Mutating a minibinder against a GST C-terminal domain-containing protein

The starting design was a 65-residue, three-helix minibinder modelled against a GST C-terminal domain-containing protein from Paraneoptera. All structures and binding effects described here were predicted by computer, and none was measured in a laboratory.

Target sequence, possibly a single domain of the protein: MFSHVIAPYLVTVYGKHMQSLYPSEPREKAIVDQRLYFDVGTLYARIRAIAFPVLFLGETTVSEDKKKSLEEALDWVDLFLKDGSWVAGSNLTIADTAFYASITGLVATGYDIKKHSPIVSWLERCKKEMKGVEENEEGAKLFGNAVSSKLKPGEL

Starting design: MKDLFEELKSKLRRGRRSFDTDNFFDSIEKLVKRYEGSSDDDVEDIIQRIFLILRRFEVNALIDR

Here is the predicted structure of the unmutated complex.
């Protein structure tokens, strides 16, 4: 939760001439802010809704309602990517960083993302252009393995 | 760069025990301030890296419980 506040702050204070990461133009900024709220309230929230019962409540399957809910969120991400290269528009922003952490954790659980072609392309773009992806990969594997080890094979 | 990420992780673990919002912001700012005299590209690089690592840590709190 604090990451969605600290990143805008750091760019604002220390990112003086590199404002594409968190734009100061009010509408562009509002779009990035909306994407950050979408990650917290929809994308990550629905990934967590699957992960928490598996990690803590002994569940070994995932209900169809939760899978459908997650698919809806991923369909929204596909739409965000339809007209641009990044989740909040034509430039990489802190919103991409937030989505990348959420989605790489999901993929590491074994969830099949392949039908979401815009997301697959975007993931490859992030690997090439975004900073910190290598440092994220180990943690994403730990998250995914913790979840998948408790699920029936192929559940996701 | 590994040293930076291990330092960040250490700071985050310590903050979980005695969380204080001002101390949390100060700790993160200290990391960014090390690069303040660097090029704008380097500062942007470290901000992206800090955010991704911080976000990974927050997500992974589920498996660290």
């Amino acid at each position: 939760m604090f990451s969605h506040v600290i990143a805008p702050y750091l760019v604002t204070v220390y990112g003086k001439h590199m404002q594409s990461l968190y734009p100061s133009e009010p509408r562009e900024k509002a779009i990035v802010d909306q994407r950050l709220y979408f990650d917290v309230g929809t994308l990550y929230a629905r990934i967590r809704a699957i992960a928490f019962p598996v990690l803590f409540l002994g569940e070994t399957t995932v209900s169809e309602d939760k899978k459908k809910s997650l698919e809806e969120a991923l369909d929204w991400v596909d739409l965000f990517l339809k007209d641009g290269s990044w989740v909040a528009g034509s430039n990489l922003t802190i919103a991409d960083t937030a989505f990348y952490a959420s989605i790489t954790g999901l993929v590491a659980t074994g969830y099949d993302i392949k039908k979401h072609s815009p997301i697959v392309s975007w993931l490859e773009r992030c690997k090439k252009e975004m900073k910190g992806v290598e440092e994220n990969e180990e943690g994403a594997k730990l998250f995914g393995n913790a979840v998948s080890s408790k699920l029936k094979p192929g559940e996701l | 760069m590994k040293d930076l990420f291990e330092e960040l992780k250490s700071k985050l673990r310590r903050g979980r025990r005695s969380f204080d919002t001002d101390n949390f912001f100060d700790s993160i700012e200290k990391l960014v301030k090390r690069y303040e005299g660097s090029s704008d590209d380097d500062v942007e690089d470290i901000i992206q890296r800090i955010f991704l690592i911080l976000r990974r840590f927050e997500v992974n709190a589920l498996i660290d419980r």

The binder's third helix supplied most of the interface, running from target His17 and Met18, past Thr97 and Ala101, to Phe56 and Phe143. Its second helix lay against the target's N-terminal helix, from Phe2 to Tyr14, while its first helix made little contact. All mutations below are in the binder, and each variant was built on and compared with the best design so far.

1. Phe19His + Glu29Ile + Asp41Lys + Val43Gly. Phe19 touched target Phe2, Glu29 hydrogen-bonded to target Tyr9 and Tyr14, Val43 met that same Tyr14, and Asp41 had no stable partner. Predicted binding was essentially unchanged, so the starting design stayed. Ile29 lay against both tyrosines without hydrogen bonding, and the other new residues made no lasting contact. The lost interactions probably contributed little.

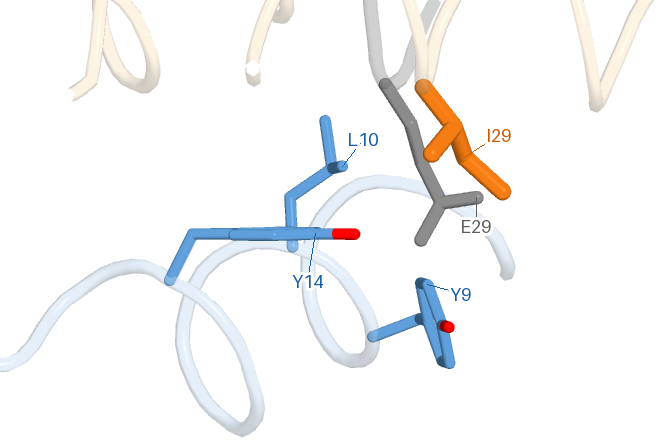
Glu29Ile beside target Tyr9, Leu10 and Tyr14, with the old side chain in gray, the new one in orange and target residues in blue. Throughout, dashed lines are the polar contacts of just the one model drawn; a bond that most other predictions lack is treated as absent in the text.

2. Thr21Leu. Thr21, in the second helix, had no consistent contact with the target. The variant scored about level with the starting design and was not kept. Leu21 reached target Phe2, but this extra hydrophobic contact apparently added little.

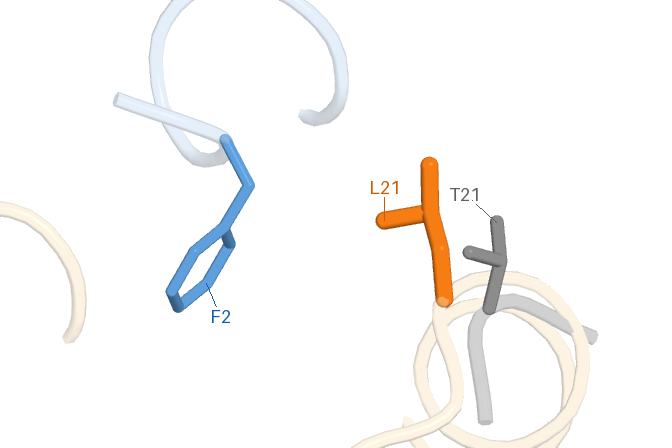
Thr21Leu beside target Phe2.

3. Val43Ile + Glu44Gln. Early in the third helix, Val43 touched target Tyr14, and Glu44 rested against target Met18 and Leu21. The predicted effect was neutral, and the starting design remained. Ile43 kept the tyrosine contact, while Gln44 touched only the methionine. Both mutations are conservative, which may explain the tolerance.

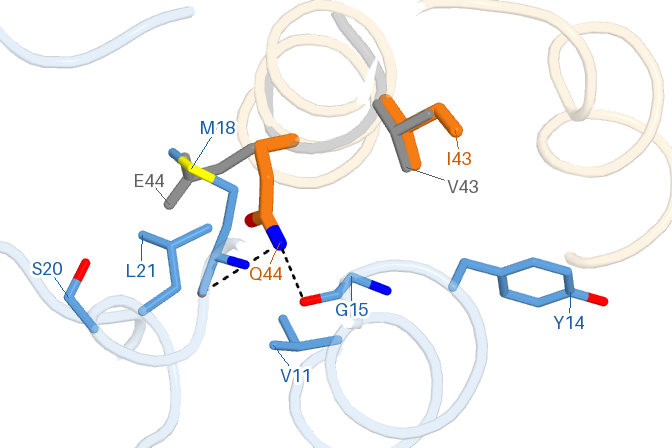
Val43Ile + Glu44Gln near target Tyr14, Met18 and Leu21.

4. Phe24Tyr + Phe25Tyr. In the second helix, Phe24 contacted target Phe2, and Phe25 contacted target Ile6 and Tyr9. No real change in affinity was predicted, and neither mutation was kept. Tyr24 stayed on target Phe2, while Tyr25 met target Phe2 and Ile6. The added hydroxyls found no hydrogen-bond partner on this largely hydrophobic patch.

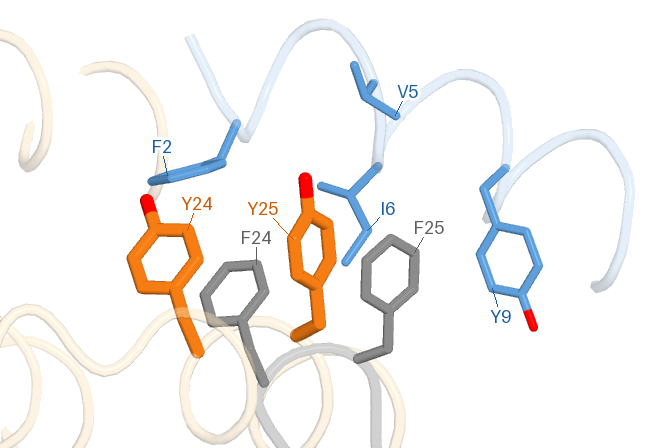
Phe24Tyr + Phe25Tyr with target Phe2, Val5, Ile6 and Tyr9.

5. Glu29Ala. Glu29 lay against target Tyr9 and Tyr14 and hydrogen-bonded to both. The variant was predicted to bind about as well as the starting design, which stayed in place. Ala29 only grazed target Tyr14. Hydrogen bonds that merely replace bonds to water often yield little net gain, and that may apply here.

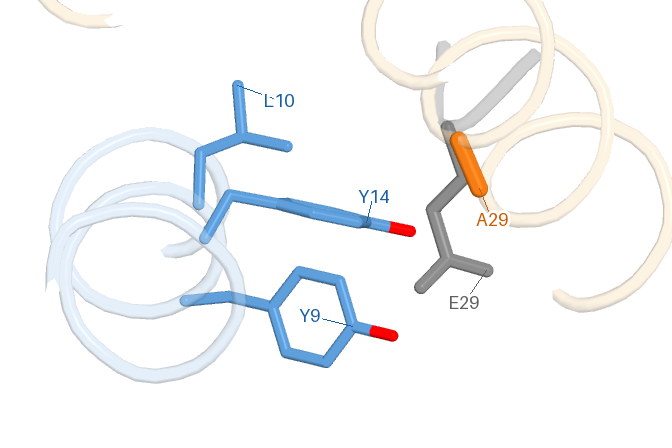
Glu29Ala with target Tyr9, Leu10 and Tyr14.

6. Phe51Ile. Midway along the third helix, Phe51 sat among target Ser3, Ala7, Ile94, Thr97 and Ala98. The predicted effect was positive, making this the best design so far. Ile51 retained target Ala7, Ile94 and Thr97. Elsewhere, binder Glu44 gained a hydrogen bond to the backbone of target His17, and binder Asp45 formed a salt bridge with target Lys131. A smaller hydrophobic side chain may have let the helix settle more comfortably.

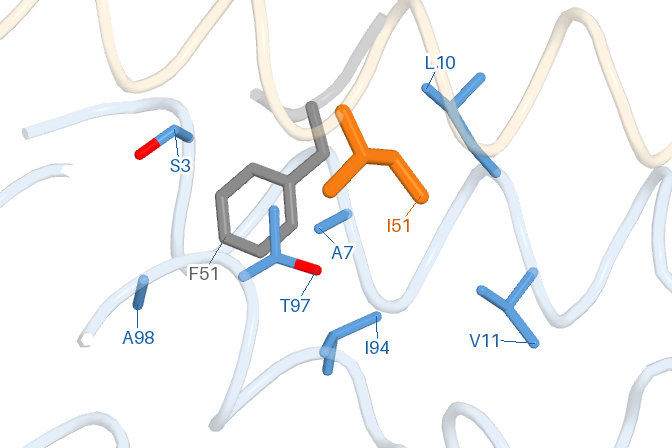
Phe51Ile among target Ser3, Ala7, Ile94, Thr97 and Ala98.

7. Arg56His. Arg56, in the third helix, hydrogen-bonded to target Thr104, Asn136 and the backbone of Ala101, and lay against target Gly139 and Ala140. The mutation was expected to reduce affinity and was dropped. His56 touched only target Gly139. Histidine probably lacks the reach to link these two target helices as arginine's long chain and guanidinium group did.

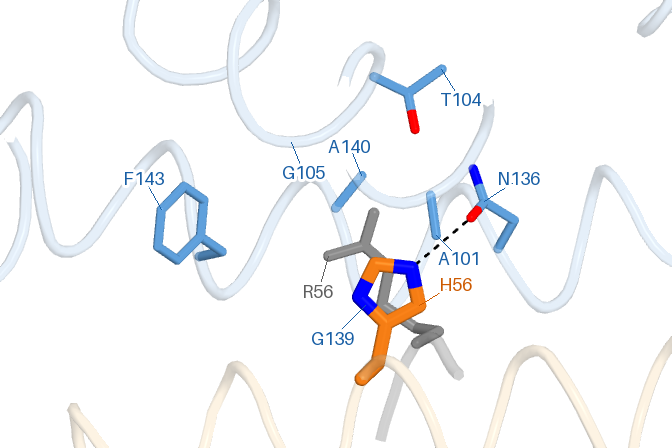
Arg56His with target Ala101, Thr104, Asn136 and Gly139.

8. Arg56Glu + Asn60Tyr. Arg56 bonded to target Ala101, Thr104 and Asn136, while Asn60, a turn further on, hydrogen-bonded to the backbone of target Gly139. This variant scored far below the best design so far and was discarded. It could not be placed reliably on the target, so its contacts are unknown. Glutamate's inability to donate arginine's hydrogen bonds is a plausible cause, though the bulky tyrosine may have contributed.

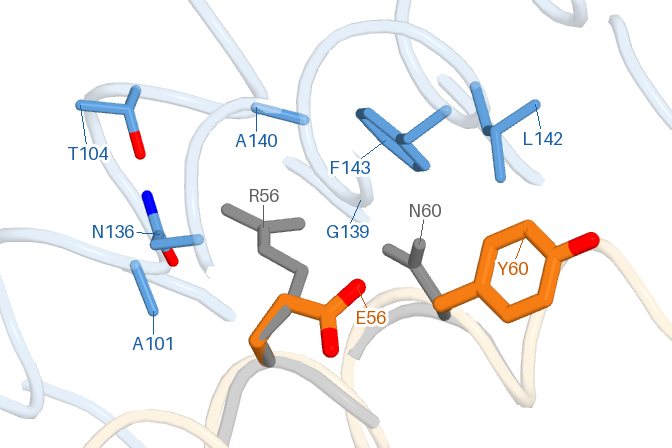
Arg56Glu + Asn60Tyr with target Thr104, Asn136, Gly139 and Phe143.

9. Val43Ile + Arg55Tyr + Val59Ile + Arg65Gln. Val43 brushed target Tyr14, and Arg55 formed a salt bridge with target Asp39 while touching Ser3, His4 and Ala101. Val59 met target Tyr44 and Phe143, and the terminal Arg65 met target Phe56. The combination was predicted to bind better, and all four mutations were carried forward. Tyr55 lost the salt bridge but reached target Ala7, Thr97 and Ala98 and hydrogen-bonded to the backbone of target Ile94. Ile59 added target Ala101, Ile43 remained marginal, and Gln65 had no stable partner. Fuller packing at 55 and 59 may explain the gain, but no single mutation can be credited.

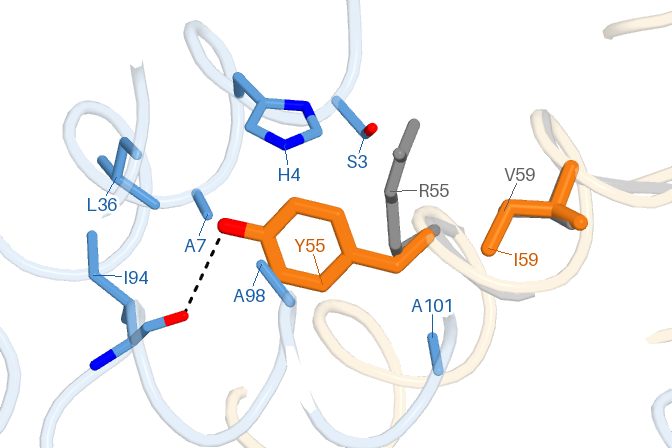
Arg55Tyr + Val59Ile near target Ser3, His4, Ile94 and Ala101.

10. Gln48Tyr + Glu58Leu + Ile59Phe + Asn60Arg. Gln48 touched target Leu21 and Lys131, and Glu58 hydrogen-bonded to target Ser3 and the backbone of Phe2 and Ser3. Ile59 contacted target Tyr44, Ala101 and Phe143, and Asn60 bonded to target Gly139. The predicted effect was strongly negative, and nothing was kept. No dependable binding arrangement emerged, so contacts cannot explain the result. Crowding by three larger side chains and loss of the Glu58 hydrogen bonds are both possibilities.

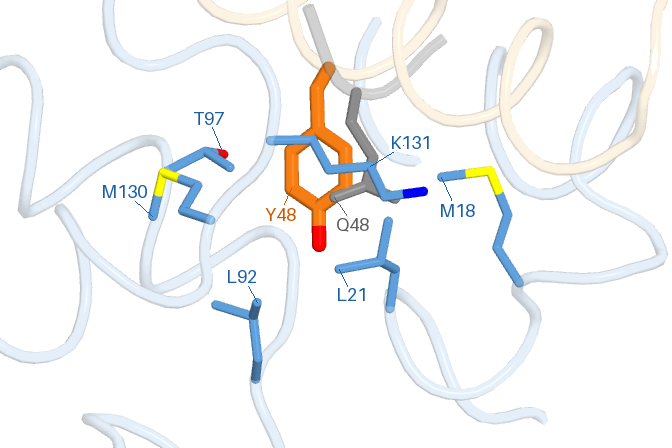
Gln48Tyr with target Met18, Leu21, Met130 and Lys131.

11. Arg56Gln. Arg56 still held its hydrogen bonds to target Ala101, Thr104 and Asn136. The variant was predicted to bind far worse and was set aside. Gln56 contacted only target Gly139, hydrogen-bonding to its backbone, and a new salt bridge from binder Lys9 to target Glu138 did not compensate. Because this mutation came alone, it suggests that polarity is insufficient here without arginine's length, charge or bonding geometry.

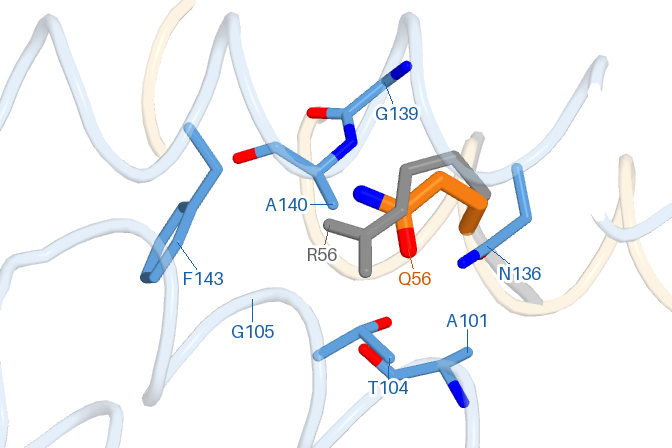
Arg56Gln beside target Ala101, Thr104, Asn136 and Gly139.

12. Glu29Met + Glu44Leu + Arg56Asn + Glu58Met. Glu29 bonded to target Tyr9, and Glu44 touched target Met18. Arg56 linked target Ala101, Thr104 and Asn136, and Glu58 bonded to target Phe2 and Ser3. These mutations were expected to reduce affinity sharply and were not retained. Met29 spread over target Tyr9, Leu10 and Tyr14, and Leu44 stayed on target Met18. Asn56 bonded to target Asn136 but missed Ala101 and Thr104, while Met58 lost the glutamate's hydrogen bonds. Removing Arg56 could account for much of the drop, although its share was not isolated.

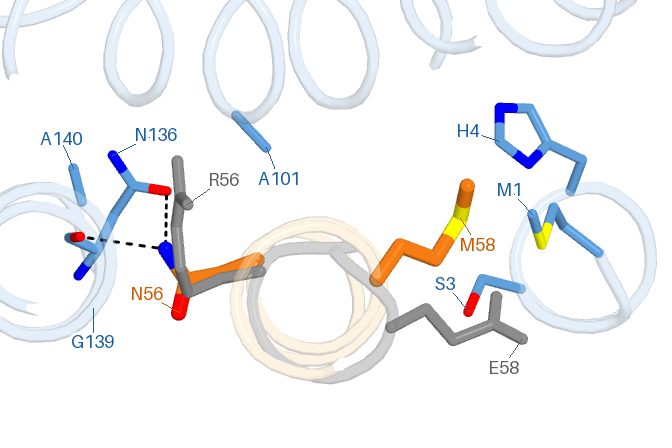
Arg56Asn + Glu58Met with target Met1, Ser3, Asn136 and Gly139.

13. Phe25Ile + Tyr55Lys. Phe25 lay on target Ile6 and Tyr9. Tyr55 touched target Ser3, His4, Ala7, Thr97 and Ala98 and bonded to the backbone of Ile94. The pair was expected to enhance affinity, and the variant became the best design so far. Ile25 kept the same partners. Lys55 restored the salt bridge to target Asp39, hydrogen-bonded to target His4 and lay against target Ser3, Ala98 and Ala101. Recovering the charge pair is a likely reason, though Ile25 may also have helped.

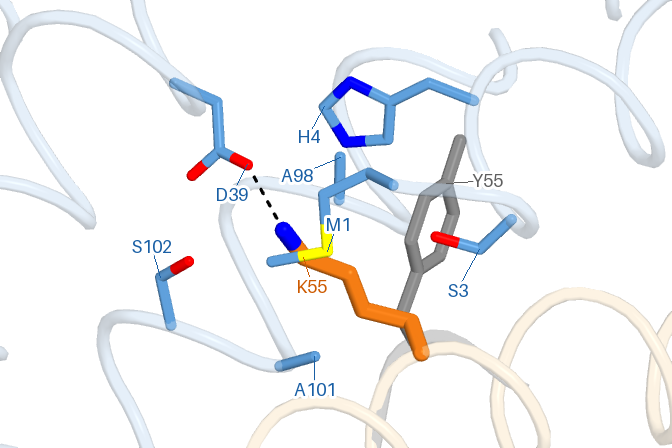
Tyr55Lys with target Ser3, His4, Asp39 and Ala101.

14. Met1Leu + Arg56Glu + Glu58Gln + Ile63Val. Binder Met1 grazed target Glu135, Arg56 bonded to target Ala101, Thr104 and Asn136, and Glu58 bonded to target Phe2 and Ser3. Ile63 sat among target Leu55, Leu142, Phe143 and Ala146. Predicted binding fell steeply, and the variant was dropped. Glu56 and Gln58 made no hydrogen bonds to the target, Val63 kept only target Phe143 and Ala146, and Leu1 had no lasting contact. Losing both polar anchors probably mattered most.

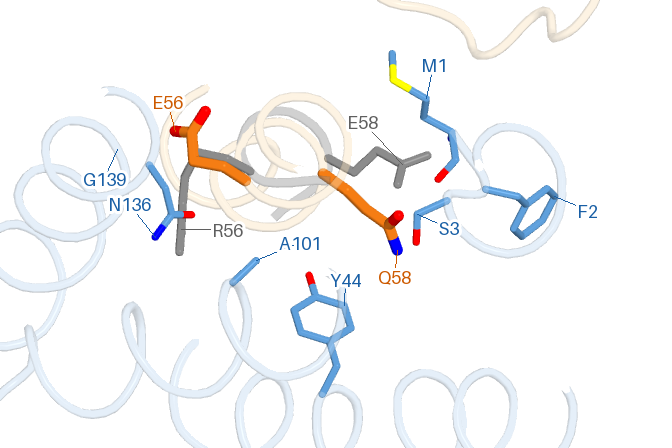
Arg56Glu + Glu58Gln near target Met1, Phe2, Ser3 and Asn136.

15. Arg49Gln + Lys55Val + Ile59Met + Ile63Leu. Arg49 and Lys55 formed salt bridges with target Glu135 and Asp39, respectively, while Ile59 and Ile63 shared target Phe143. The variant scored below the best design so far and was not kept. Gln49 touched target Lys131 and Gly132, and Val55 touched target Ser3 and Ala101. Met59 and Leu63 stayed in the interface but lost target Phe143 and Ala146, respectively. Removing positive charges opposite acidic residues may explain the decline, despite a new salt bridge from binder Lys9 to target Glu135.

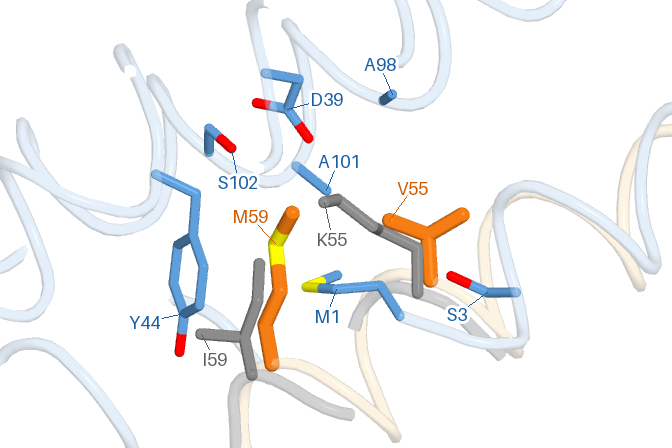
Lys55Val + Ile59Met with target Ser3, Asp39, Tyr44 and Ala101.

16. Ile25Val + Asp40Trp + Leu52Thr + Lys55Tyr. Ile25 touched target Ile6 and Tyr9, while Asp40 and Lys55 paired with target Lys16 and Asp39. Leu52 nestled among target Thr97, Tyr100, Ala101, Met130, Gly132, Val133 and Asn136. A large negative effect was predicted, and the variant was discarded. Thr52 kept only target Thr97 and Gly132, adding a hydrogen bond to the backbone of Lys131. Both salt bridges disappeared, and Val25 lost target Ile6. Since Tyr55 had been tolerated earlier, the small polar residue in leucine's pocket is a reasonable but unproven suspect.

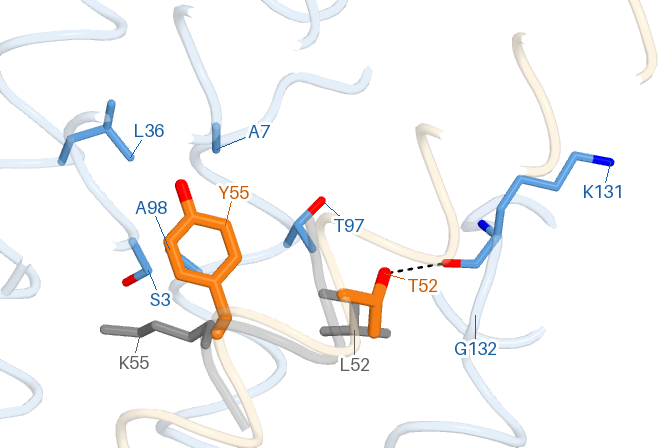
Leu52Thr + Lys55Tyr with target Ala7, Thr97, Lys131 and Gly132.

17. Asp40His + Glu44Ser + Arg56Val + Asn60Ser. Asp40 and Glu44 engaged the target loop at Lys16 and His17. Arg56 bonded to target Ala101, Thr104 and Asn136, and Asn60 to target Gly139. This variant was predicted to bind much worse and was not adopted. His40 hydrogen-bonded to target His17, Ser44 touched only target Met18, and Ser60 made just glancing contact. Val56 rested on target Asn136 and Gly139 without hydrogen bonds, again suggesting the missing arginine as a major cause.

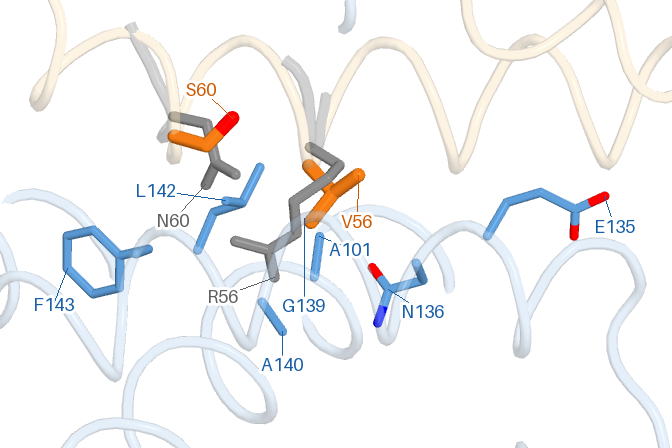
Arg56Val + Asn60Ser with target Ala101, Asn136, Gly139 and Phe143.

The best design overall was variant 13, which differed from the start by Phe25Ile + Val43Ile + Phe51Ile + Arg55Lys + Val59Ile + Arg65Gln. It was predicted to bind far better than the starting design, and its interface was modelled with confidence.

Final design: MKDLFEELKSKLRRGRRSFDTDNFIDSIEKLVKRYEGSSDDDIEDIIQRIILILKRFEINALIDQ

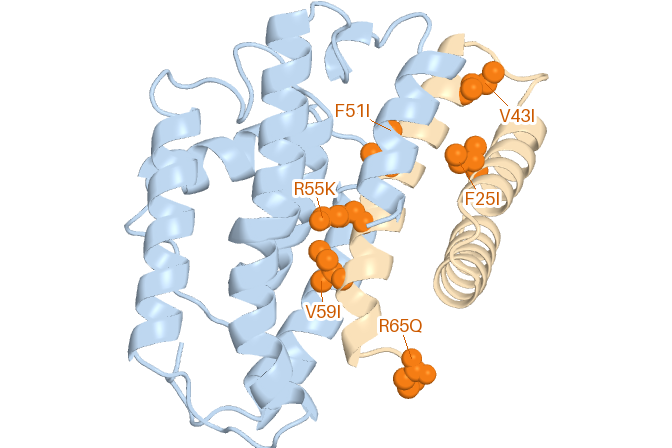
The whole final complex, with the target in pale blue, the binder in pale orange and side chains that differ from the start as orange spheres.

For this target, the predictions favor an interface carried by the binder's third helix, above all by arginine at 56, reaching target Ala101, Thr104 and Asn136. Every variant that replaced it was predicted to bind worse. At 51, they favor isoleucine over phenylalanine. Evidence from combined mutations is less direct, but supports a pocket-filling leucine at 52, lysine at 55 facing target Asp39, glutamate at 58 against the target's N-terminus, and asparagine at 60 bonding to the target backbone. It also supports isoleucines at 59 and 63 around target Phe143.

Binder positions 21, 24, 29 and 43 appeared tolerant, and gaining or losing contacts there made little predicted difference. The changes to avoid are replacing Arg56 and, more tentatively, making 52 small and polar, removing the Glu58 carboxylate, stripping the positive charges from 49 and 55 together, or crowding 48, 59 and 60 with bulky side chains.